Nanobody designs against a 5-carboxymethyl-2-hydroxymuconate Delta-isomerase

The binder covers a patch of Thiomicrorhabdus 5-carboxymethyl-2-hydroxymuconate Delta-isomerase formed by a helix near the N-terminus, the end of a later helix and the adjoining loops. The surface mixes hydrophobic side chains with polar groups and exposed backbone. All structures and binding outcomes here come from computation, not experiment.

Target: MPHIILEYSQDTIPDNVVKTMVSSAYDAVKSTGLFDEANLKVRAHPVTHYQLGLLDCGFIHVMCRIHSGKTDEQKRLLTQTVLKNLEGLFKGSVVITVEVVDMDKSTYAKALVSGES

Starting nanobody, numbered sequentially along the chain: QVQLQESGGGSVQAGGSLRLSCVASGSIDGVFLIDWYRQAPGKQRELVAGIFVNGQTQYGDFVKGRFTISRDNAKNTVYLQMDSLKPEDTAVYYCAAGKFLRGGGTERYWGHGTQVTVSS

A model of the two together, with the target as the first chain:
């Protein structure tokens, strides 16, 4: 149920670091203790067409889609922890932003589809 | 701009150990990642290990705990400790650096490589 989605500037963030970006965000979310680890879903999408007001910079934007009901303090812990872990990977011109988006629990659906068992 | 010098390669029997060193020099401001890659004859270059500016590490799937990357910031040196070596680890090992450029984007710099040979 937490869906952690990274969008990043493909032409500035080299492909060989993306797996580590995903694991860094995963570890950040896990370390907050706010979620059952088995429910974490973290992924990254390259963005090829973009424009930023800040020139000569790449970006990483993280959307933390979580069930509603966390407090503002818990949400700040989540965003600040994810931000800290990701910014620690880089030494250069990249803007990193993290937000929380509440999902309505009553309209969320999930299933594990398995083979024959 | 970024110069990378590998050392520590050589020949060793299967099950043995080697430690590779990569010394970075030149315009190293903005370097955020130093990696090791390897290339065997007729194969593609593949990631072995990497270390980020914050000390976080990454490893190729084939490593399976046999190799450890570390860094000495005072010497601008990255080490690759290779244990439990197998003949399939025989390759040229390259140090590489990822650097953010002032105008945006990144560039990768490569060393000349050091040969590792593991005999059965």
């Amino acid at each position: 149920m937490p869906h952690i989605i990274l969008e990043y500037s493909q032409d500035t963030i080299p492909d060989n670091v993306v797996k580590t970006m995903v694991s860094s965000a995963y570890d950040a979310v896990k370390s907050t203790g706010l979620f059952d680890e088995a429910n974490l879903k973290v992924r990254a999408h390259p963005v090829t067409h973009y424009q930023l007001g800040l020139l000569d910079c790449g970006f990483i934007h993280v959307m933390c889609r979580i069930h509603s009901g966390k407090t503002d303090e818990q949400k700040r812990l989540l965003t600040q922890t994810v931000l800290k872990n990701l910014e620690g990977l880089f030494k250069g011109s990249v803007v990193i932003t993290v937000e929380v988006v509440d999902m309505d629990k009553s309209t969320y659906a999930k299933a594990l589809v398995s083979g024959e068992s | 701009q970024v110069q990378l010098q590998e050392s520590g390669g050589g020949s060793v029997q299967a099950g043995g150990s080697l430690r590779l060193s990569c010394v970075a020099s030149g315009s190293i401001d903005g370097v955020f990642l130093i990696d090791w890659y390897r290339q065997a004859p007729g194969k593609q270059r593949e990631l072995v290990a990497g270390i980020f500016v914050n000390g976080q590490t990454q490893y190729g799937d084939f490593v399976k705990g046999r190799f450890t990357i570390s860094r000495d910031n005072a010497k601008n040196t990255v080490y690759l400790q290779m244990d439990s070596l197998k003949p399939e680890d025989t390759a040229v090992y390259y140090c590489a650096a990822g650097k953010f450029l002032r105008g945006g984007g990144t560039e990768r710099y490569w060393g000349h490589g050091t040969q590792v040979t593991v005999s059965s």

At the start, binder Phe32, Phe52, Val53 and Phe100 cover a largely hydrophobic area around target Val17, Leu89, Phe90 and Lys91. Binder Asp35 and Tyr37 hydrogen-bond to target Asn16, Asn54 to target Gly88 and Gln58 to target Thr20, while binder Asp61 forms a salt bridge with target Lys19. Each swap changes the binder and is made on the incumbent, the best design so far.

After p.Asp35Glu in CDR1, the binder is predicted to hold the target far more tightly than the starting design does. Both acids hydrogen-bond to target Asn16, but glutamate is longer, and the surroundings shift. Binder Gln58 now also bonds to Asn16, and Thr106 to the backbone of target Thr12, while binder Tyr37 loses Asn16 and Phe32 loses target Pro14. The extra reach may let the binder sit more favorably. This design becomes the incumbent.

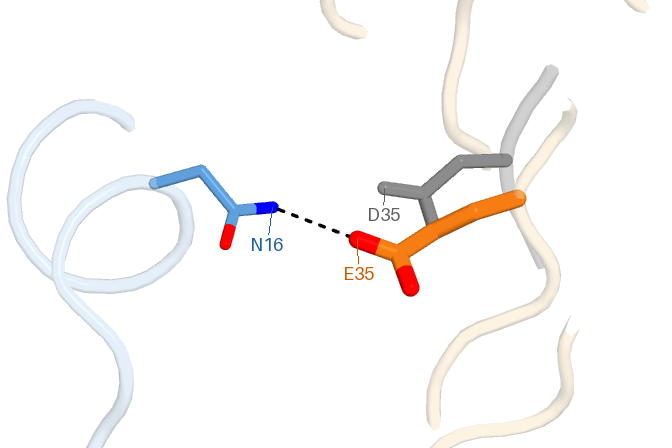
The p.Asp35Glu swap beside target Asn16, with the old side chain in gray, the new one in orange and target residues in blue. These views use one predicted model apiece and draw its polar contacts as dashes; a bond that most other predictions lack is treated as absent in the text.

Against the target, the p.Phe52Tyr form is predicted to perform far worse than the incumbent. Phe52 in CDR2 lies against target Val17, Thr20 and Leu89, whereas the tyrosine variant cannot be placed reliably on the target. The added hydroxyl probably lacks room or a polar partner in this mostly hydrophobic spot. Phe52 stays.

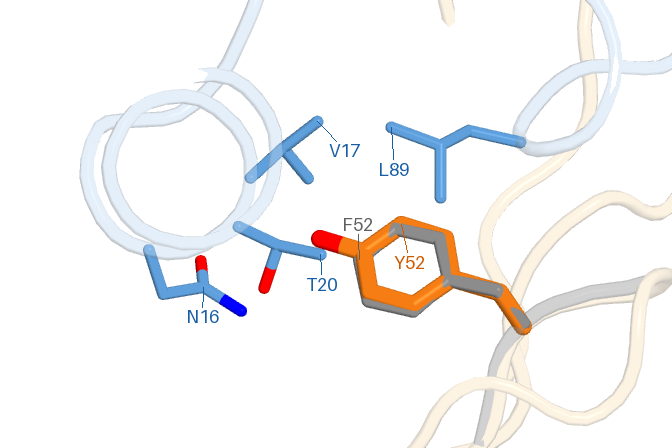
The p.Phe52Tyr variant laid onto the earlier pose, with target Asn16, Val17, Thr20 and Leu89.

When p.Gly30Asp is introduced in CDR1, the modelled complex is tighter. Glycine and aspartate both only graze target Lys91, but neighboring binder Asp29 gains a hydrogen bond from its backbone to that lysine, and Gln58 settles against target Asn16. No salt bridge appears at position 30, so the benefit may come from a change in loop shape. The swap is carried forward.

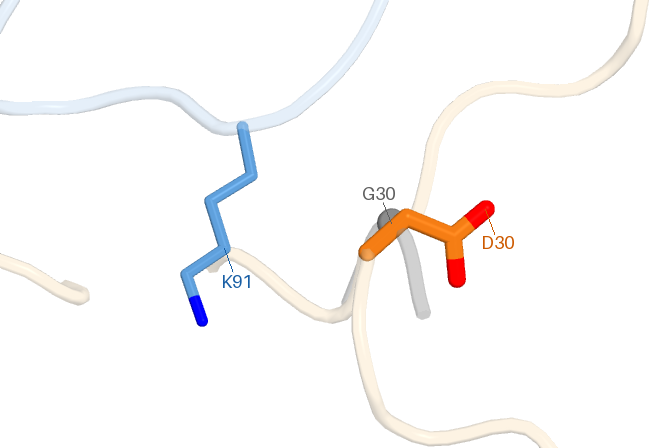
The p.Gly30Asp swap near target Lys91.

Following p.Asn54Asp, this binder is expected to bind far less tightly. Asn54 in CDR2 rests on target Gly88 and Leu89, and with aspartate there is no dependable model of the complex. The shape hardly changes, which points to chemistry: a carboxylate cannot donate a hydrogen bond and is likely unwelcome beside the backbone carbonyls at a helix end. The incumbent keeps Asn54.

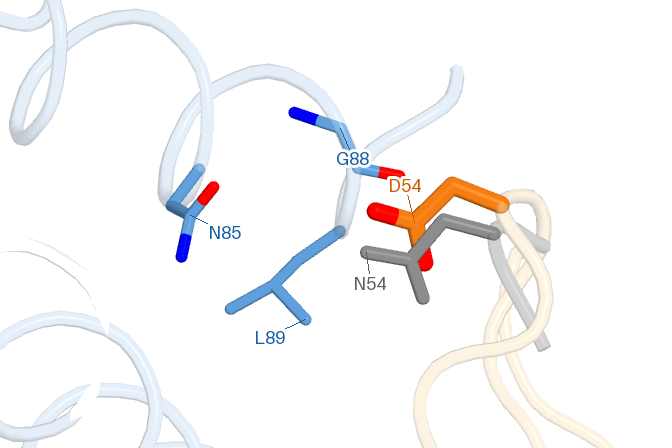
The p.Asn54Asp swap with target Asn85, Gly88 and Leu89.

After p.Arg108Lys in CDR3, the predicted hold on the target is far looser than the incumbent's. By this stage Arg108 lies against target Pro14 and hydrogen-bonds to Asn16. Lysine makes no lasting contact, and the backbone-to-backbone bond between binder Thr106 and target Thr12 goes too. Positive charge alone seems insufficient without arginine's flat, hydrogen-bonding tip. The swap is dropped.

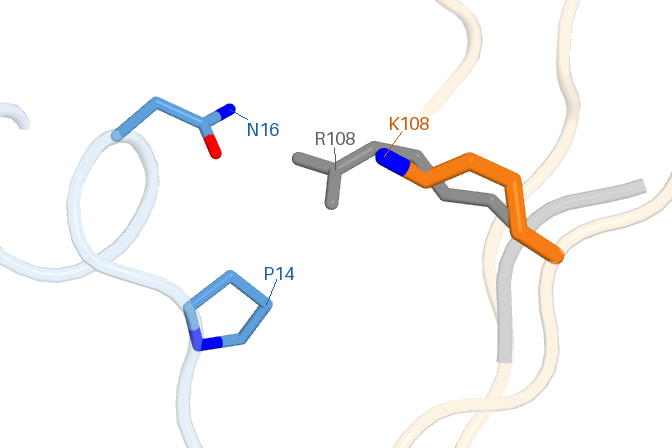
The p.Arg108Lys swap with target Pro14 and Asn16.

The p.Asp30Pro form is computed to perform far worse than the incumbent. Proline skims target Lys91 just as aspartate does, while over in CDR3, binder Gly103 loses a backbone bond to target Asp56. The local contacts do not explain so large a drop, though proline may force CDR1 into a less suitable shape. Asp30 remains.

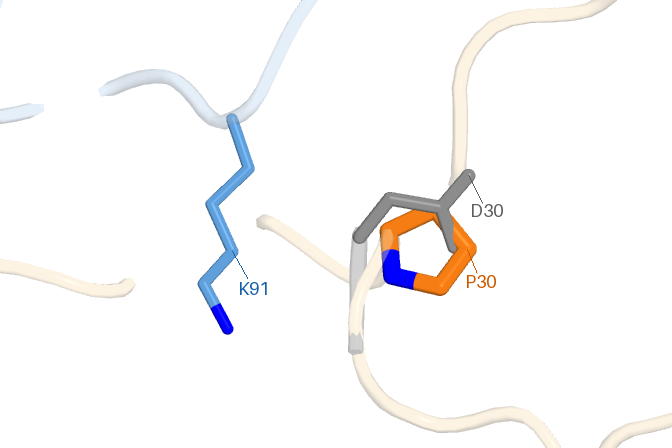
The p.Asp30Pro swap near target Lys91.

With p.Gln56Arg introduced in CDR2, the predicted complex is tighter. The glutamine rests only on target Leu89. Arginine keeps that contact, stretches along target Thr20, Ser23 and Ser24, hydrogen-bonds to the side chain and backbone of Ser23, and forms a salt bridge with Asp27. Binder Asn54 also regains a backbone bond to target Gly88, and Phe100 meets target Ser93. A long, basic side chain appears well suited to a polar helix face with an acid at its far end. This is the new incumbent.

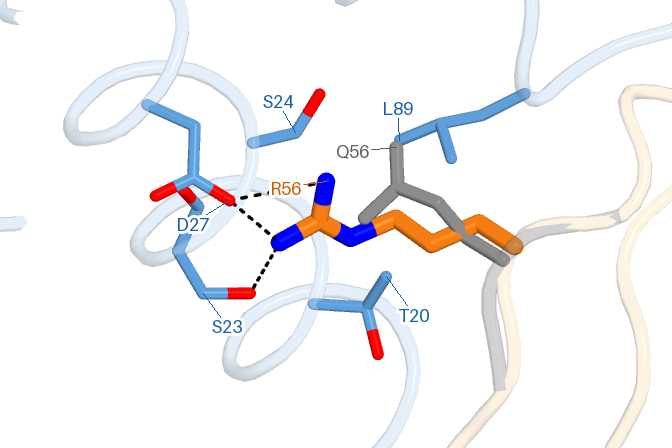
The p.Gln56Arg swap with target Thr20, Ser23, Ser24, Asp27 and Leu89.

Following p.Gly104Ile in CDR3, the binder is predicted to bind less tightly. The glycine sits loosely near target Thr12, Asp56, Cys57, Gly58 and Ser93, while isoleucine only brushes Asp11 and Thr12. Binder Phe100 leaves target Phe90 and meets Thr12 and Gly58. The branched side chain seems to rearrange the loop at the cost of an aromatic contact, and it is not kept.

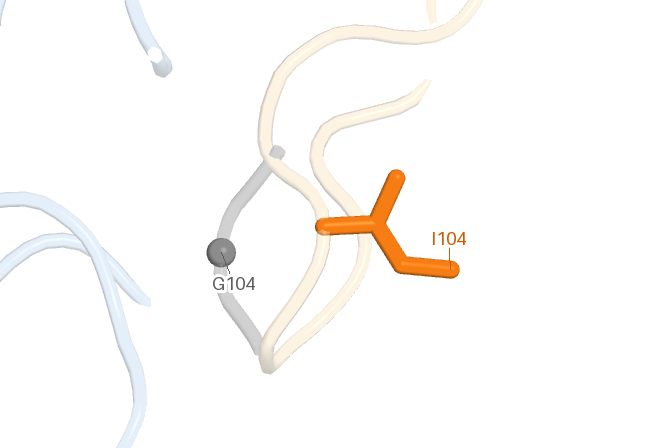
The p.Gly104Ile swap, with the old binder laid onto the new pose and no target residue close enough to be drawn.

After p.Glu35Phe, the binder is expected to hold on far more loosely than the incumbent does. Glu35 hydrogen-bonds to target Asn16; phenylalanine cannot, and the variant finds no convincing position on the target. A bulky, nonpolar ring probably disrupts the polar network around that asparagine. Glu35 stays.

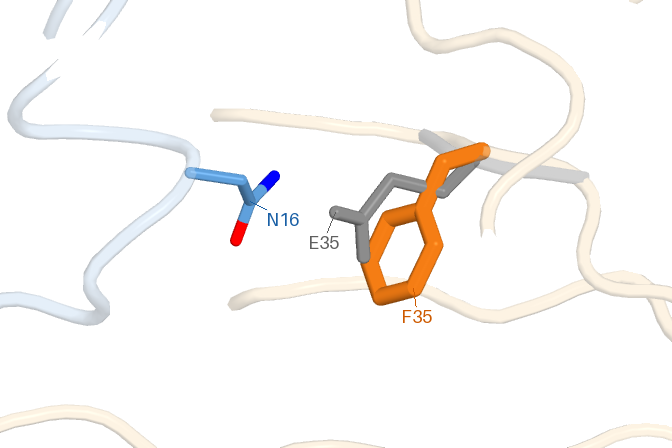
The p.Glu35Phe variant laid onto the earlier pose, with target Asn16.

Against the target, the p.Gly105Arg form is predicted to outperform the incumbent. Old and new residues at this CDR3 position both make only glancing contact with target Asp11 and Thr12, and binder Gly103 loses its backbone bond to target Asp56. The contacts do not account for the gain. Attraction to the nearby Asp11 is plausible, although no salt bridge is seen. Arg105 joins the incumbent.

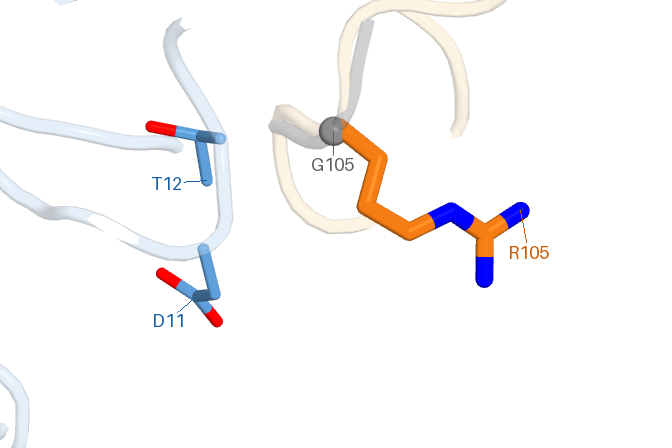
The p.Gly105Arg swap near target Asp11 and Thr12.

When p.Phe52Val is introduced, the modelled complex is far weaker. The ring's contacts with target Val17, Thr20 and Leu89 give way to an uncertain binding arrangement. Valine is hydrophobic but probably too short to span these residues. Taken with the tyrosine result, this suggests a site that needs both the size and the nonpolar edge of phenylalanine, which is retained.

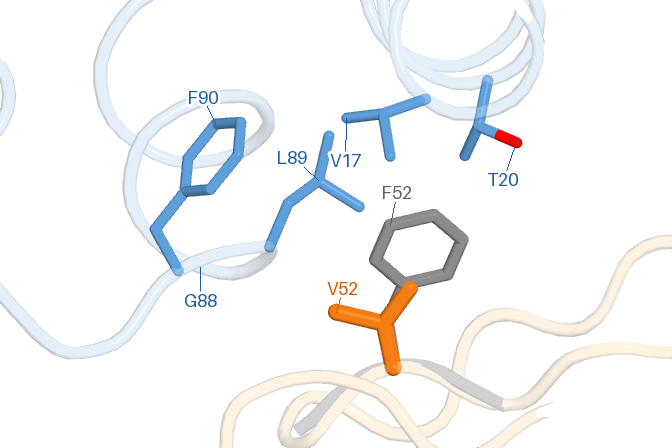
The p.Phe52Val variant laid onto the earlier pose, with target Val17, Thr20, Gly88, Leu89 and Phe90.

Following p.Phe32Leu in CDR1, predicted binding is far less tight. Phe32 lies against target Phe90 and Lys91, and with leucine the binder has no well-defined placement. A broad aromatic face may cover this part of the target in a way that a smaller, branched side chain cannot. The incumbent is unchanged.

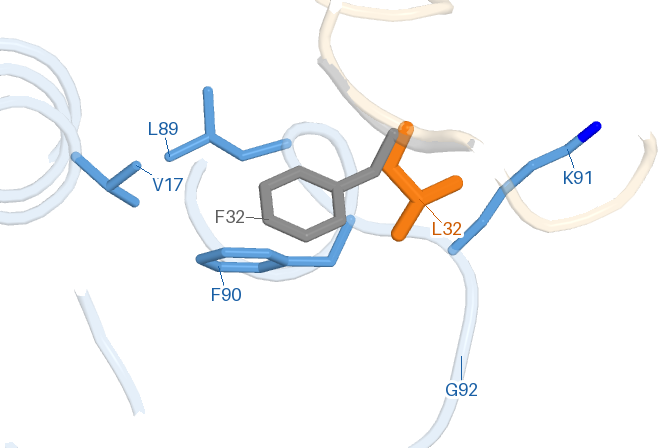
The p.Phe32Leu variant laid onto the earlier pose, with target Val17, Leu89, Phe90, Lys91 and Gly92.

After p.Leu33Ser, the binder's computed grip is far looser than the incumbent's. Leu33 has only marginal contact with target Asn16 and Val17, yet the serine variant yields no trustworthy complex. Direct contacts explain little here. Leucine may instead support CDR1 and position the neighboring binder residues Phe32 and Glu35. It stays in place.

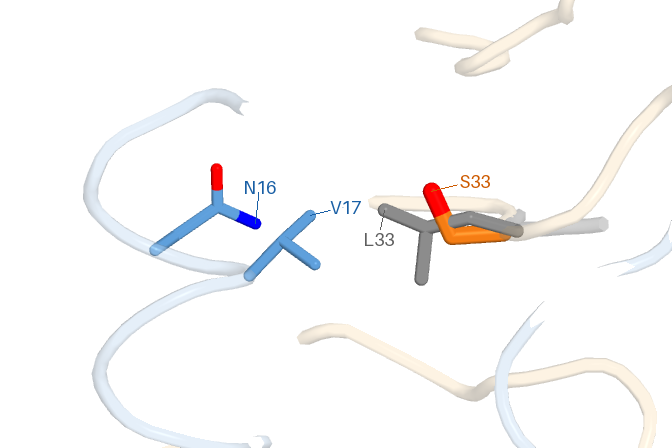
The p.Leu33Ser swap near target Asn16 and Val17.

The p.Arg108Gln form is predicted to fare far worse than the incumbent. Glutamine does not maintain arginine's contacts with target Pro14 and Asn16. Binder Leu47 also comes away from Asn16 and Gln58 loses its hydrogen bonds there, although Phe32 gains target Val17. Since neither lysine's charge nor glutamine's amide is enough, the site seems to need the reach and shape of the guanidinium group. Arg108 is kept.

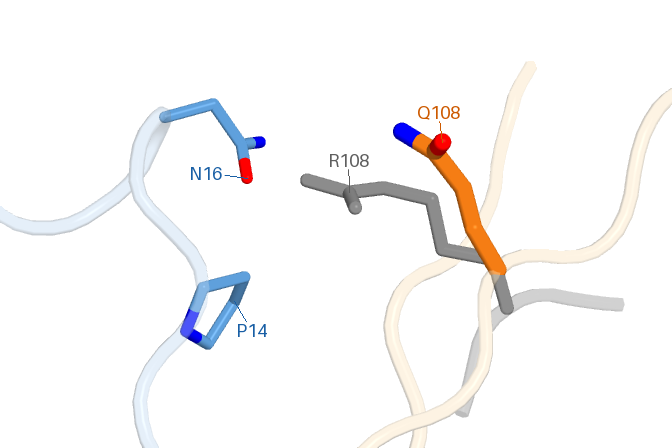
The p.Arg108Gln swap with target Pro14 and Asn16.

When p.Gln58Leu is introduced in CDR2, the complex is predicted to be weaker. Gln58 rests against target Asn16 and hydrogen-bonds to its side chain, its backbone and Thr20. Leucine cannot make those bonds and only grazes both residues. Binder Arg56 gains a hydrogen bond to target Ser24, apparently too little to compensate. The swap is set aside.

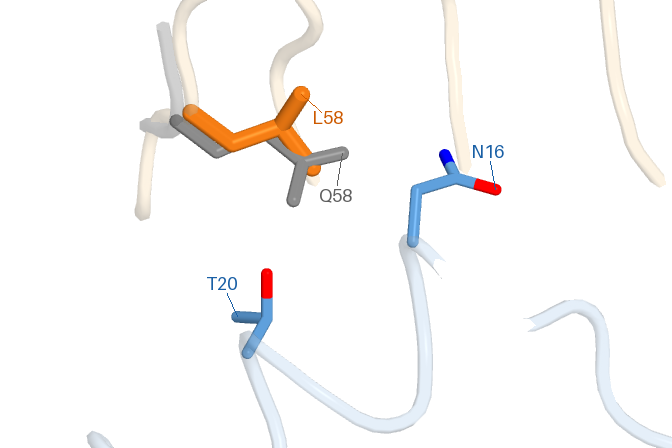
The p.Gln58Leu swap with target Asn16 and Thr20.

Following p.Phe32Gly, this binder is expected to bind far less tightly. The ring's contact with target Phe90 and Lys91 is replaced by a faint touch on Leu89 and Lys91. Binder Val53 also loses target Leu89 and Phe90, and Asn54 loses Leu89. Binder Phe100 reaches target Val17 and Gly103 regains its backbone bond to target Asp56, but the ring seems needed to seat CDR2 as well as to make its own contacts. Phe32 remains.

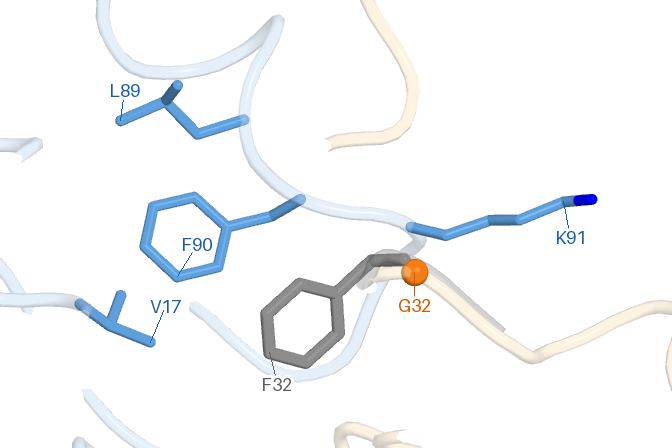
The p.Phe32Gly swap with target Val17, Leu89, Phe90 and Lys91.

After p.Glu35Asp, the binder is predicted to hold on more loosely than the incumbent does. Aspartate still bonds to target Asn16, binder Tyr37 recovers its own bond there, and Phe32 reaches target Pro14 and Val17. However, binder Leu47 loses target Asn16, Val53 loses Leu89, and Arg56 no longer lies against Ser23. This reversal agrees with the first design: the length of the acid appears to set how the wider interface fits. Glu35 is retained.

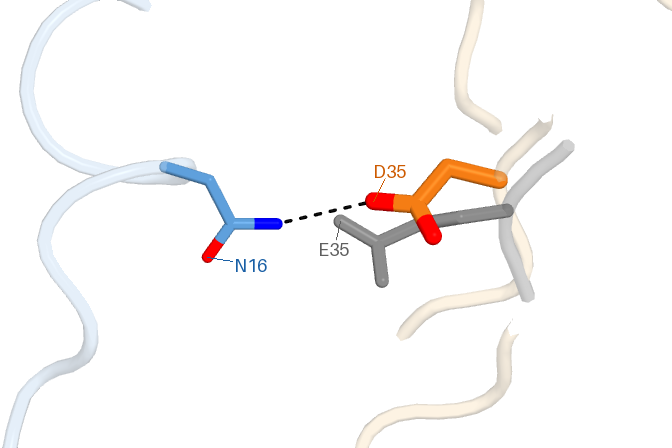
The p.Glu35Asp swap beside target Asn16.

The best design overall is p.Gly30Asp/p.Asp35Glu/p.Gln56Arg/p.Gly105Arg. It is predicted to bind far better than the starting nanobody, and its interface is modelled with confidence.

Final sequence: QVQLQESGGGSVQAGGSLRLSCVASGSIDDVFLIEWYRQAPGKQRELVAGIFVNGRTQYGDFVKGRFTISRDNAKNTVYLQMDSLKPEDTAVYYCAAGKFLRGGRTERYWGHGTQVTVSS

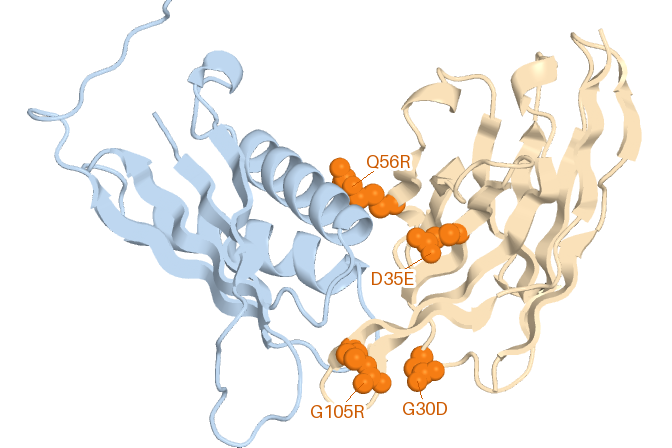
The whole final complex, with the target in pale blue, the binder in pale orange and side chains that differ from the start as orange spheres.

For this target, the predictions favor a hydrophobic center flanked by well-placed polar groups. The center calls for phenylalanine at binder position 52, over target Val17, Thr20 and Leu89, and at position 32, over target Phe90 and Lys91. Binder Val53 and Phe100 add to that cover but are not varied here. Target Asn16 is best met by binder Glu35, Gln58 and Arg108, the last also lying against target Pro14. At the rim, the predictions favor a neutral amide at binder position 54 beside target Gly88, and arginine at 56 reaching target Asp27. They also prefer binder Asp30, Leu33, Gly104 and Arg105, though these make little direct contact and the reasons are less certain.

The changes to avoid, on the same computed evidence, are smaller side chains at binder 32 or 52, a ring hydroxyl at 52, nonpolar residues at 35 or 58, an acid at 54, proline at 30, serine at 33 and branched bulk at 104. Similar chemistry is no guarantee, since both aspartate at 35 and lysine at 108 weaken predicted binding despite keeping the charge.